Sequence changes in a two-helix minibinder against L-2-amino-thiazoline-4-carboxylic acid hydrolase

The target was L-2-amino-thiazoline-4-carboxylic acid hydrolase from Bacillota, and the sequence used may be one domain of the protein. The binder was a 94-residue minibinder that met the target with two helices. How each change affected binding was deduced from a structure prediction model's own confidence in the interface; structures and outcomes alike were computed, and nothing was measured.

Target sequence: MKNNDYLNNIIMDLTDVLWEEHGTGAQYRTTLVGTKYFKNKYGTKLIKENWQDTLHAVVDVLKDEGIINDATYDKQDFVLTIKFNSCVHLETEKQLVENGINIISCPCSNVVMYFIDKVVGKHSELVKVTIENNECVATICIMGSTSA

Starting binder sequence: NISRRRRRRRRSRRRRSKARNRRRNSSDPEQKNDETILEVLYELLDPFSEELDFLEASGSPRSRRRAARIKRQIRDLVQMIERVRRRMQRAAAV

The two are predicted to dock like this:
């Protein structure tokens, strides 16, 4: 676990630098963080016929990769809320919050948004990430404009 | 007791009928959902504005392309806010 602790602290340091330089706008610089690994490894295999099947496929590979234990979601109109259970990023996110730094990036939600955008042909935005009952809760808004 | 069947339709009926139909409080799931959606939309305004300011200060060609995208997203956001607000106000006015 010590190598993970070191890497997590490097991630915290990078996040802190982005937060100090950009404030809340920093989250728009990190939307691709975590997505390249899944894009390269799984490609279009995660893109299904609809957003629900695509979301399930992404959650399944996040579980298979050991990044999360499970996830649940709710969608109301264009707002998608996902709760990631036992996310490997949780401790880093807790430490950021304790230090007064907003969670400006959630790699799990970035992967979800990347693949869902491909299916629905729209651009999604991460509104916020909060920690509730030891889960990472991502609030995502699917916008009306195309992802291009 | 008529309850729910008030609505779904199609024809542009004028539903002035009934202010009374709107005595529901904020615990109504549809109204509570709209309030939550509206809150989400307002939460995006500040980050979009900060990102736009940063990108315009940068001035690079890449920053200008991203600024144009953010401007379109702000317009979409305003329209989405207006749609949700109108939906909520019409439900209240019945």
């Amino acid at each position: 676990m010590k190598n993970n602790d070191y890497l997590n602290n490097i991630i915290m340091d990078l996040t802190d630098v982005l937060w100090e330089e950009h404030g809340t706008g920093a989250q728009y610089r990190t939307t691709l963080v975590g997505t390249k690994y899944f894009k390269n490894k799984y490609g279009t295999k995660l893109i299904k016929e609809n957003w629900q099947d695509t979301l399930h496929a992404v959650v399944d590979v996040l579980k298979d990769e050991g990044i999360i234990n499970d996830a649940t979601y709710d969608k109301q109109d264009f707002v998608l809320t996902i709760k990631f259970n036992s996310c490997v990023h949780l401790e880093t996110e807790k430490q950021l919050v304790e230090n007064g730094i907003n969670i400006i990036s959630c790699p799990c939600s970035n992967v979800v948004m990347y693949f869902i955008d491909k299916v629905v042909g729209k651009h999604s935005e991460l509104v916020k990430v909060t920690i509730e009952n030891n889960e990472c809760v991502a609030t995502i808004c699917i916008m009306g404009s195309t992802s291009a | 007791n008529i309850s729910r069947r008030r609505r779904r339709r199609r024809r542009s009926r004028r539903r002035r009928s009934k202010a009374r139909n709107r005595r529901r409080n904020s615990s109504d799931p549809e109204q509570k959902n709209d309030e939550t959606i509206l809150e989400v939309l307002y939460e995006l305004l500040d980050p979009f504005s900060e990102e736009l300011d940063f990108l315009e200060a940068s001035g690079s060609p890449r920053s200008r392309r991203r600024a144009a995208r953010i401007k379109r997203q702000i317009r979409d956001l305003v329209q989405m806010i207006e749609r949700v607000r109108r939906r909520m106000q019409r439900a209240a006015a019945v």

The site on the target combined a helical stretch from Trp19 to Arg29, interrupted by a loop at Gly23, with neighbouring strands that contributed Gln76, Val79, Glu125 to Lys128, and Thr139 to Ile142. Loop residues Asp77, Phe78, His123 and Met143 to Ser145 lay at its edges. It therefore offered a greasy centre (Phe78, Val79, Val127, Cys141, Met143) ringed by charged and polar groups, including Arg29, Lys128 and Asp77.

In the starting model, binder helix 1 laid Ile37, Val40, Leu41 and Leu44 over the greasy centre. Around them, binder Glu43 formed a salt bridge with target Lys128, Glu51 formed one with target Arg29, and Glu50 hydrogen-bonded to target Thr24. Binder helix 2 added Gln73, bonded to target Glu125, Met80 against Phe78 and Met143, and Arg87 in a salt bridge with target Asp77. This design was the first reference.

Trial 1 made the change Phe54Arg near the end of binder helix 1, where the phenylalanine had rested against target His22 and Arg29. There was reason to expect that Phe54Arg made binding to the target stronger, and the variant became the reference. In the model, Arg54 hydrogen-bonded to target Thr24, although it also sat near the like-charged Arg29, and Pro47 lost its contacts with Thr24 and Tyr28. A likely reason is that a long polar side chain suited this mostly polar edge better than an aromatic ring.

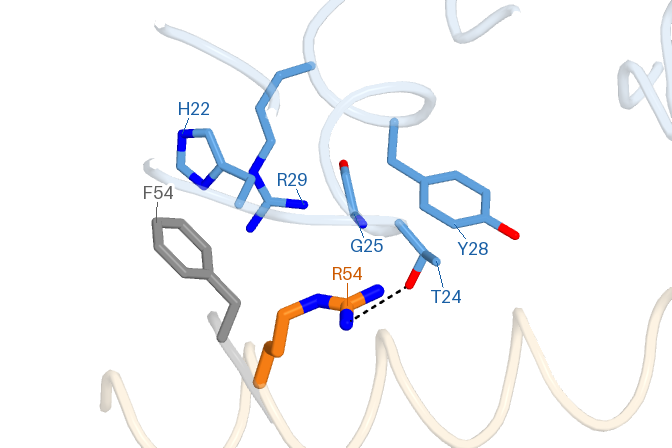
Close-up of Phe54Arg with target residues His22, Thr24, Gly25, Tyr28 and Arg29; the old side chain is gray, the new one orange and the target's residues blue. Each close-up shows one of several predicted models, with close polar atoms joined by dashes; the discussion ignores those that don't recur across predictions.

Trial 2 combined three changes on helix 1: Ile37Val, Leu41Phe and Glu50Met. In the reference, Ile37 lay against target Gln76 and Val79, Leu41 against Phe78, and Glu50 hydrogen-bonded to Thr24. Set against the reference, the triple variant was predicted to be far inferior in binding. The model could not place the new side chains reliably, so there were no new contacts to interpret. Methionine cannot replace glutamate's hydrogen bond, which may have contributed, but the three effects could not be separated.

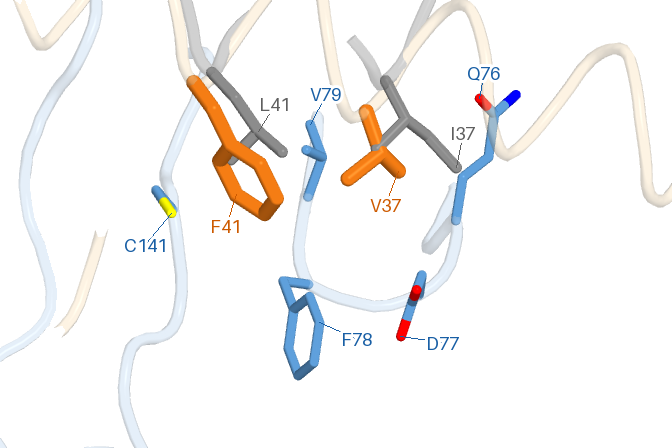
Close-up of Ile37Val and Leu41Phe with target residues Gln76, Asp77, Phe78, Val79 and Cys141.

Trial 3 paired Arg54Ala with Arg66Glu. Arg54 had hydrogen-bonded to target Thr24, while Arg66, on helix 2, had sat close to target Arg29 with the same charge. From what the model said, the pair likely diminished binding by a large margin, and the reference stayed in place. Ala54 made no lasting contact and Glu66 only grazed Arg29, despite its opposite charge. The binder also shifted: Leu44, Pro47 and Leu77 gained contacts with Glu125, Tyr28 and Met143, while Glu51 lost its contact with Tyr28. The loss of Arg54's polar side chain is a plausible cause, though the pairing leaves that open.

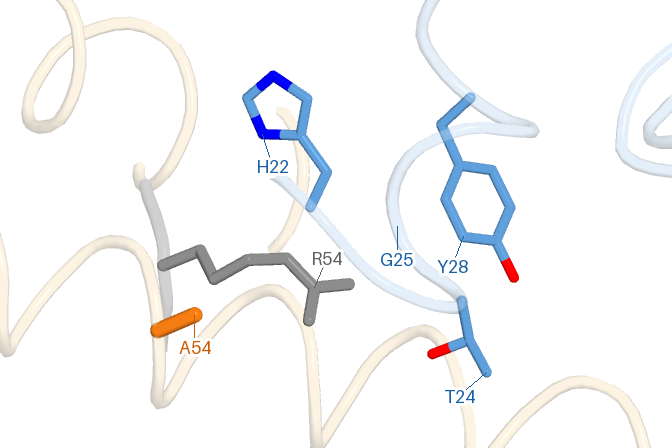
Close-up of Arg54Ala with target residues His22, Thr24, Gly25 and Tyr28.

Trial 4 brought together Ile37Ser, Glu43Phe and Leu77His. Ile37 had covered target Gln76 and Val79, Glu43 had held its salt bridge with Lys128, and Leu77, on helix 2, had touched Met143 only lightly. With these changes, predicted binding came out far weaker than for the reference, which was kept. Again the new side chains had no dependable placement. Serine is smaller and more polar than isoleucine, and phenylalanine cannot pair with a lysine's charge, so either swap could have hurt; the trial does not say which did.

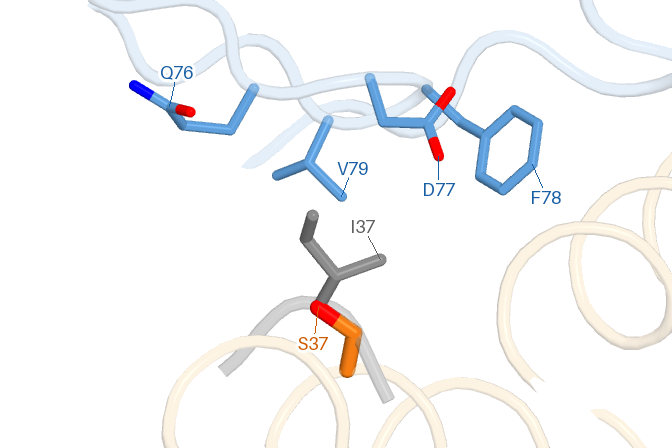
Close-up of Ile37Ser, laid onto the earlier design's pose, with target residues Gln76, Asp77, Phe78 and Val79.

Trial 5 made the single change Pro47Gly, within helix 1, where the proline had only brushed target Tyr28. Incorporating Pro47Gly was predicted to boost affinity, and the variant became the new reference. Gly47 touched Tyr28 no more than proline had. The differences lay elsewhere: Leu44 reached target Glu125, and Arg54 now met His22, hydrogen-bonding to its backbone, and no longer crowded Arg29. Proline fits poorly inside a helix, so its removal may have let helix 1 settle better.

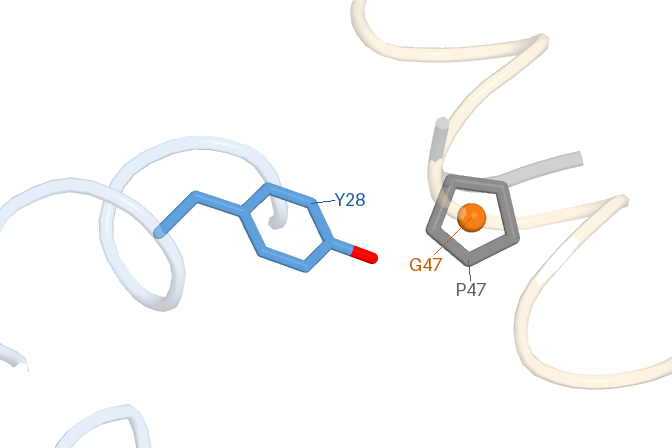
Close-up of Pro47Gly with target residue Tyr28.

Trial 6 tested Ser58Arg, at the far end of helix 1, where the serine had no lasting contact with the target. For Ser58Arg, predicted binding held steady versus the reference, which was retained. This was despite visible new contacts, since Arg58 formed a salt bridge with target Glu21 and hydrogen-bonded to that residue's backbone. One possible reason is that a charge pair at a water-exposed edge gains little over the water it displaces.

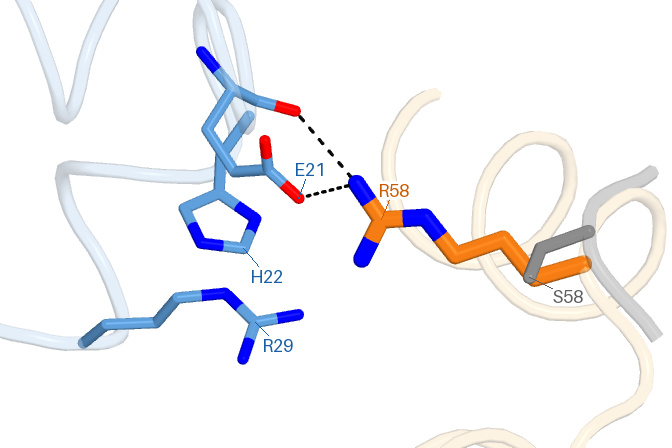
Close-up of Ser58Arg with target residues Glu21, His22 and Arg29.

Trial 7 changed Arg87Tyr on helix 2, replacing the arginine that formed a salt bridge with target Asp77. There was reason to expect that Arg87Tyr made binding to the target much weaker, and the change was not carried forward. Tyr87 found no stable partner, the binder shifted, and both Ile37 and Leu41 lost their contact with target Phe78. Tyrosine carries no positive charge to answer Asp77, which probably explains the loss of this anchor.

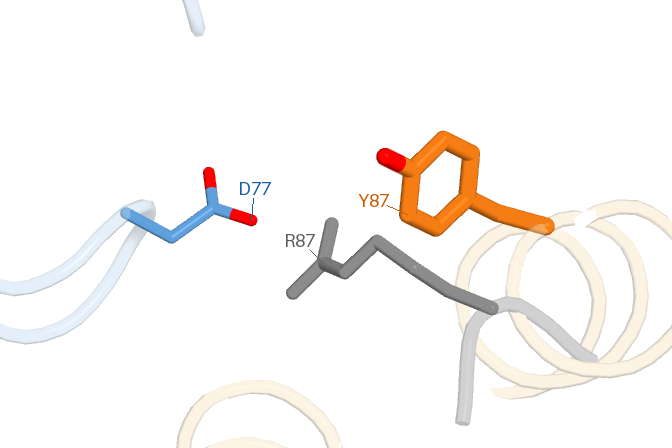
Close-up of Arg87Tyr with target residue Asp77.

Trial 8 joined Glu51Asp on helix 1 with Arg69Tyr on helix 2. Glu51 had touched target Gly25 and Tyr28 and formed a salt bridge with Arg29, whereas Arg69 had no lasting contact. Set against the reference, the double variant was predicted to be superior in binding, and it took over as the reference. Asp51 kept every one of the glutamate's contacts, and Tyr69 hydrogen-bonded to target His123. Arg54 added hydrogen bonds to the backbone of Glu20 and Glu21, Arg66 gained one to the backbone of Tyr28, and Leu77 lost Met143. The new tyrosine contact may have helped, but the gain belongs to the pair.

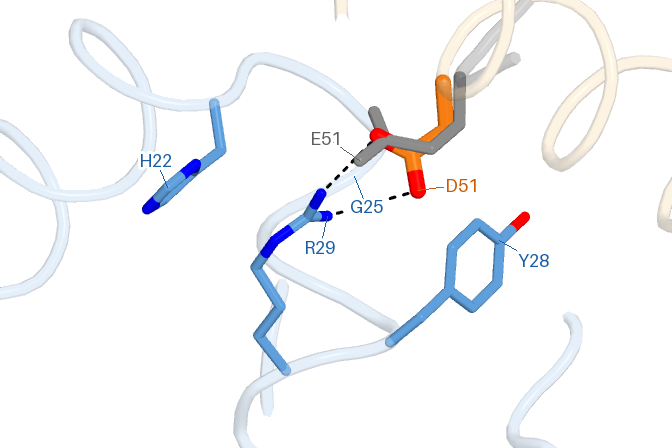
Close-up of Glu51Asp with target residues His22, Gly25, Tyr28 and Arg29.

Trial 9 combined Leu44Val with Tyr69Ala. Leu44 had been in contact with target Tyr28, Glu125, Val127 and Cys141, and Tyr69 had hydrogen-bonded to His123. From what the model said, the pair likely diminished binding severely, so the reference did not change. Val44 kept only Val127 and Cys141, and Ala69 touched nothing steadily. Gln73 picked up a hydrogen bond to His123 and Leu77 regained Met143, but Ile37 and Leu41 came away from Phe78. Valine's shorter side chain probably covered less of the greasy centre, though the second change clouds the reading.

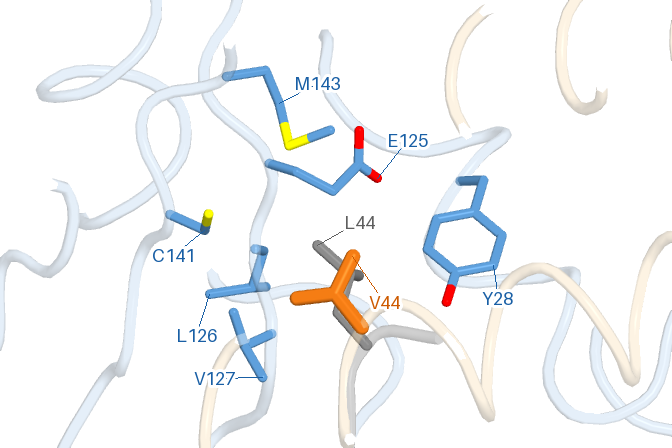
Close-up of Leu44Val with target residues Tyr28, Glu125, Leu126, Val127, Cys141 and Met143.

Trial 10 changed Val84Ile on helix 2, where the valine had rested against target Phe78. With Val84Ile, predicted binding came out about equal to the reference, which was kept. Ile84 met the same phenylalanine, and binder Asp76 gained contact with Met143. The slightly larger side chain seems to have found nothing further to cover.

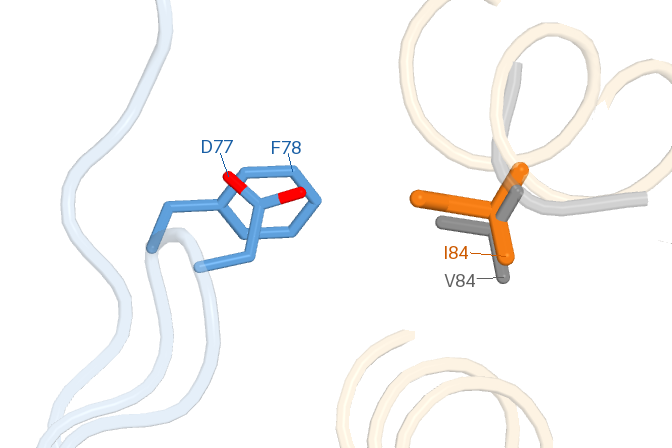
Close-up of Val84Ile with target residues Asp77 and Phe78.

Trial 11 changed Asp51Asn, at the helix 1 position that touched target Gly25 and Tyr28 and formed the salt bridge with Arg29. Incorporating Asp51Asn was predicted to reduce affinity, and the aspartate was kept. Asn51 still met Gly25 and Tyr28, but the salt bridge was gone. Because the two side chains are nearly the same size, the lost negative charge is the likeliest cause.

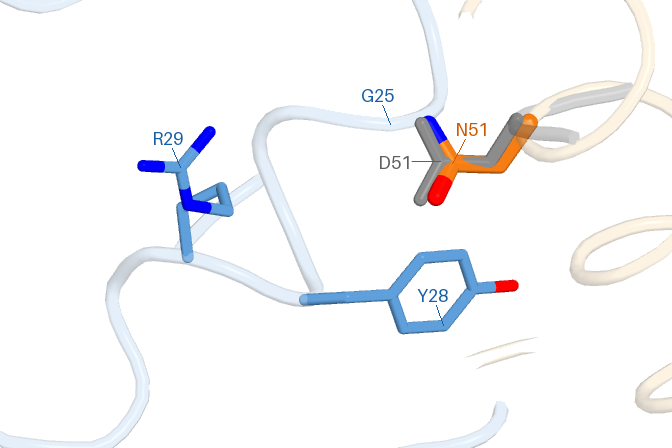
Close-up of Asp51Asn with target residues Gly25, Tyr28 and Arg29.

Trial 12 changed Tyr69Gln, removing the side chain that hydrogen-bonded to target His123. For Tyr69Gln, predicted binding held steady versus the reference, which stayed as it was. Gln69 made no lasting contact, while Leu77 regained Met143. The bond to His123 therefore appears to have added little by itself.

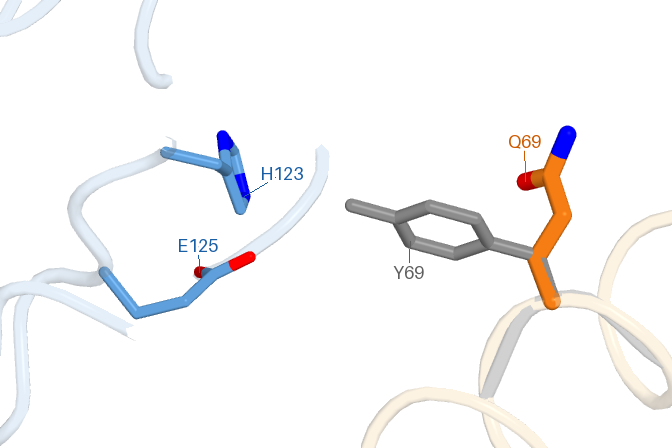
Close-up of Tyr69Gln with target residues His123 and Glu125.

Trial 13 paired Leu44Val with Gly47Lys. Leu44 again began in contact with target Tyr28, Glu125, Val127 and Cys141, and Gly47 lightly touched Thr24 and Tyr28. There was reason to expect that the pair made binding to the target much weaker, and it was set aside. Val44 kept only Val127. Lys47, by contrast, gained many contacts: its side chain hydrogen-bonded to Gln27 and to the backbone of Val127, its own backbone bonded to Thr24, and it lay against Thr24 and Tyr28. These did not rescue the prediction, and the smaller side chain at 44 may again have left the centre poorly filled.

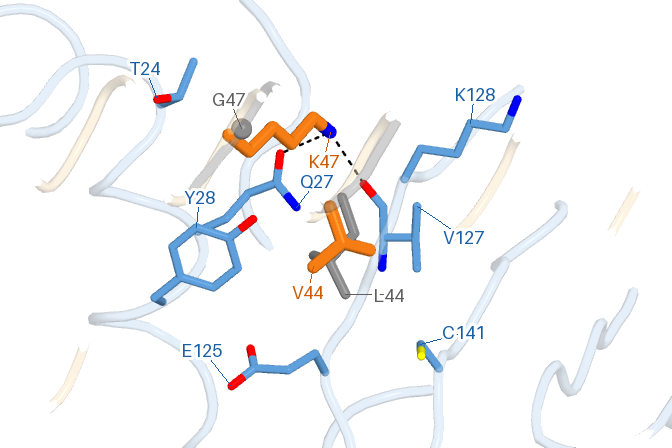
Close-up of Leu44Val and Gly47Lys with target residues Thr24, Gln27, Tyr28, Glu125, Val127, Lys128 and Cys141.

Trial 14 made three changes on helix 2: Arg66Trp, Asp76Glu and Leu77Ala. Arg66 had hydrogen-bonded to the backbone of target Tyr28 while lying against the like-charged Arg29; Asp76 and Leu77 had each only skimmed Met143. Set against the reference, the triple variant was predicted to be superior in binding, and it became the new reference. Trp66 lay against Arg29, Glu76 met Met143 and Gly144 and hydrogen-bonded to the backbone of Gly144 and Ser145, and Ala77 still only skimmed Met143. On helix 1, Leu44 exchanged Tyr28 and Glu125 for Met143, Phe48 gained a backbone hydrogen bond to Tyr28, and Leu55 reached Arg29. An aromatic ring can sit against arginine without repelling its charge, which may have helped, but the credit is shared.

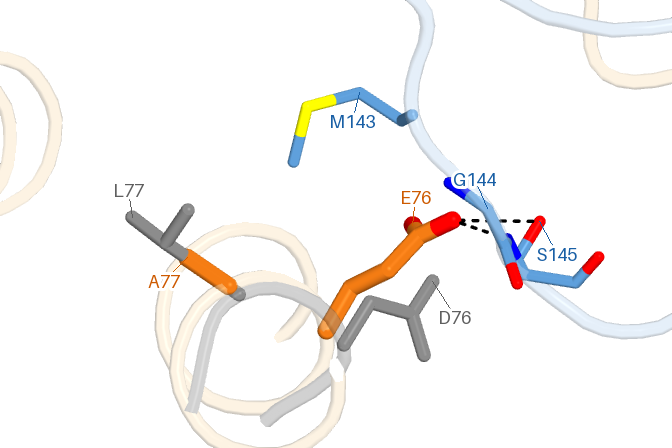
Close-up of Asp76Glu and Leu77Ala with target residues Met143, Gly144 and Ser145.

Trial 15 changed Glu76Lys, at the position that had just gained contacts with target Met143, Gly144 and Ser145. From what the model said, Glu76Lys likely had no effect on binding, and the glutamate was kept. Lys76 still met Met143 but lost Gly144 and the backbone hydrogen bonds. Those bonds apparently counted for little at this loop.

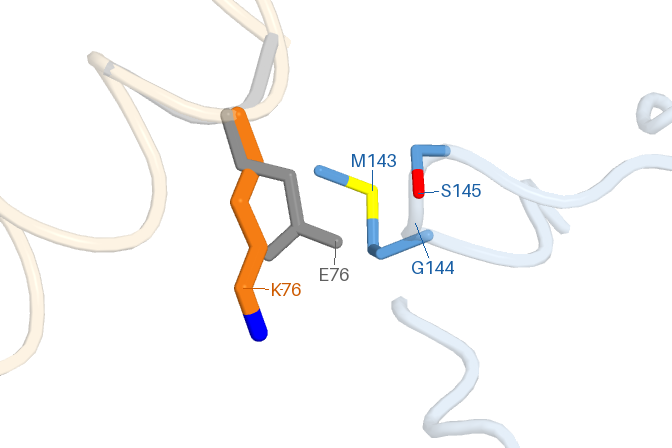
Close-up of Glu76Lys with target residues Met143, Gly144 and Ser145.

The best design overall was therefore the one from trial 14, which carried Pro47Gly, Glu51Asp, Phe54Arg, Arg66Trp, Arg69Tyr, Asp76Glu and Leu77Ala. It was predicted to bind far better than the starting design, with a confidently modelled interface.

Final binder sequence: NISRRRRRRRRSRRRRSKARNRRRNSSDPEQKNDETILEVLYELLDGFSEDLDRLEASGSPRSRRWAAYIKRQIREAVQMIERVRRRMQRAAAV

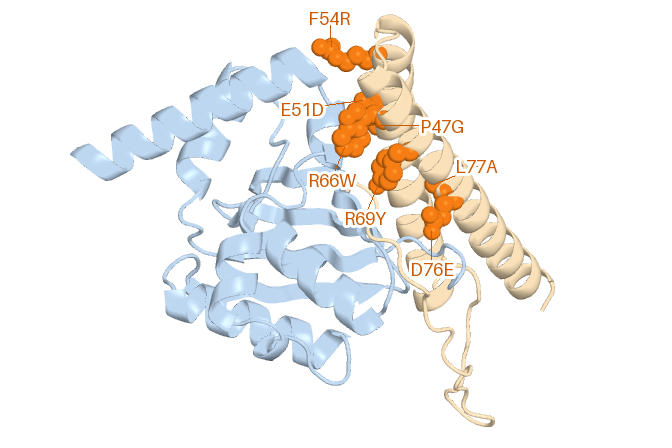
The whole final complex, with the target pale blue, the binder pale orange and the side chains that differ from the start shown as orange spheres.

Taken together, the predictions favor a binder that fills the target's greasy centre from helix 1 and matches the charges around it. Ile37, Val40, Leu41 and Leu44 form that core against Phe78, Val79, Val127 and Cys141. Leucine looks preferable to valine at 44, since both variants with valine fell far behind, though each carried a second change. Replacements at 37 and 41 also appeared only in losing combinations.

The clearest charge lessons came from single changes. Position 51 needs an acid facing target Arg29, as asparagine was predicted to be worse, and position 87 favors arginine facing Asp77, as tyrosine was much worse. Glu43, opposite Lys128, and Glu50, beside Thr24, are best left alone, although their replacements were tested only in company. Position 54 favors arginine over phenylalanine, and position 47 favors glycine over proline.

Other positions are more forgiving. Tyrosine and glutamine scored alike at 69, as did glutamate and lysine at 76, valine and isoleucine at 84, and serine and arginine at 58. Tryptophan at 66 and alanine at 77 belonged to a successful combination, so their separate worth is unknown. What the predictions advise against is trimming the greasy core, removing a charge that has a partner on the target, or assuming that additional contacts at the rim will make up for either.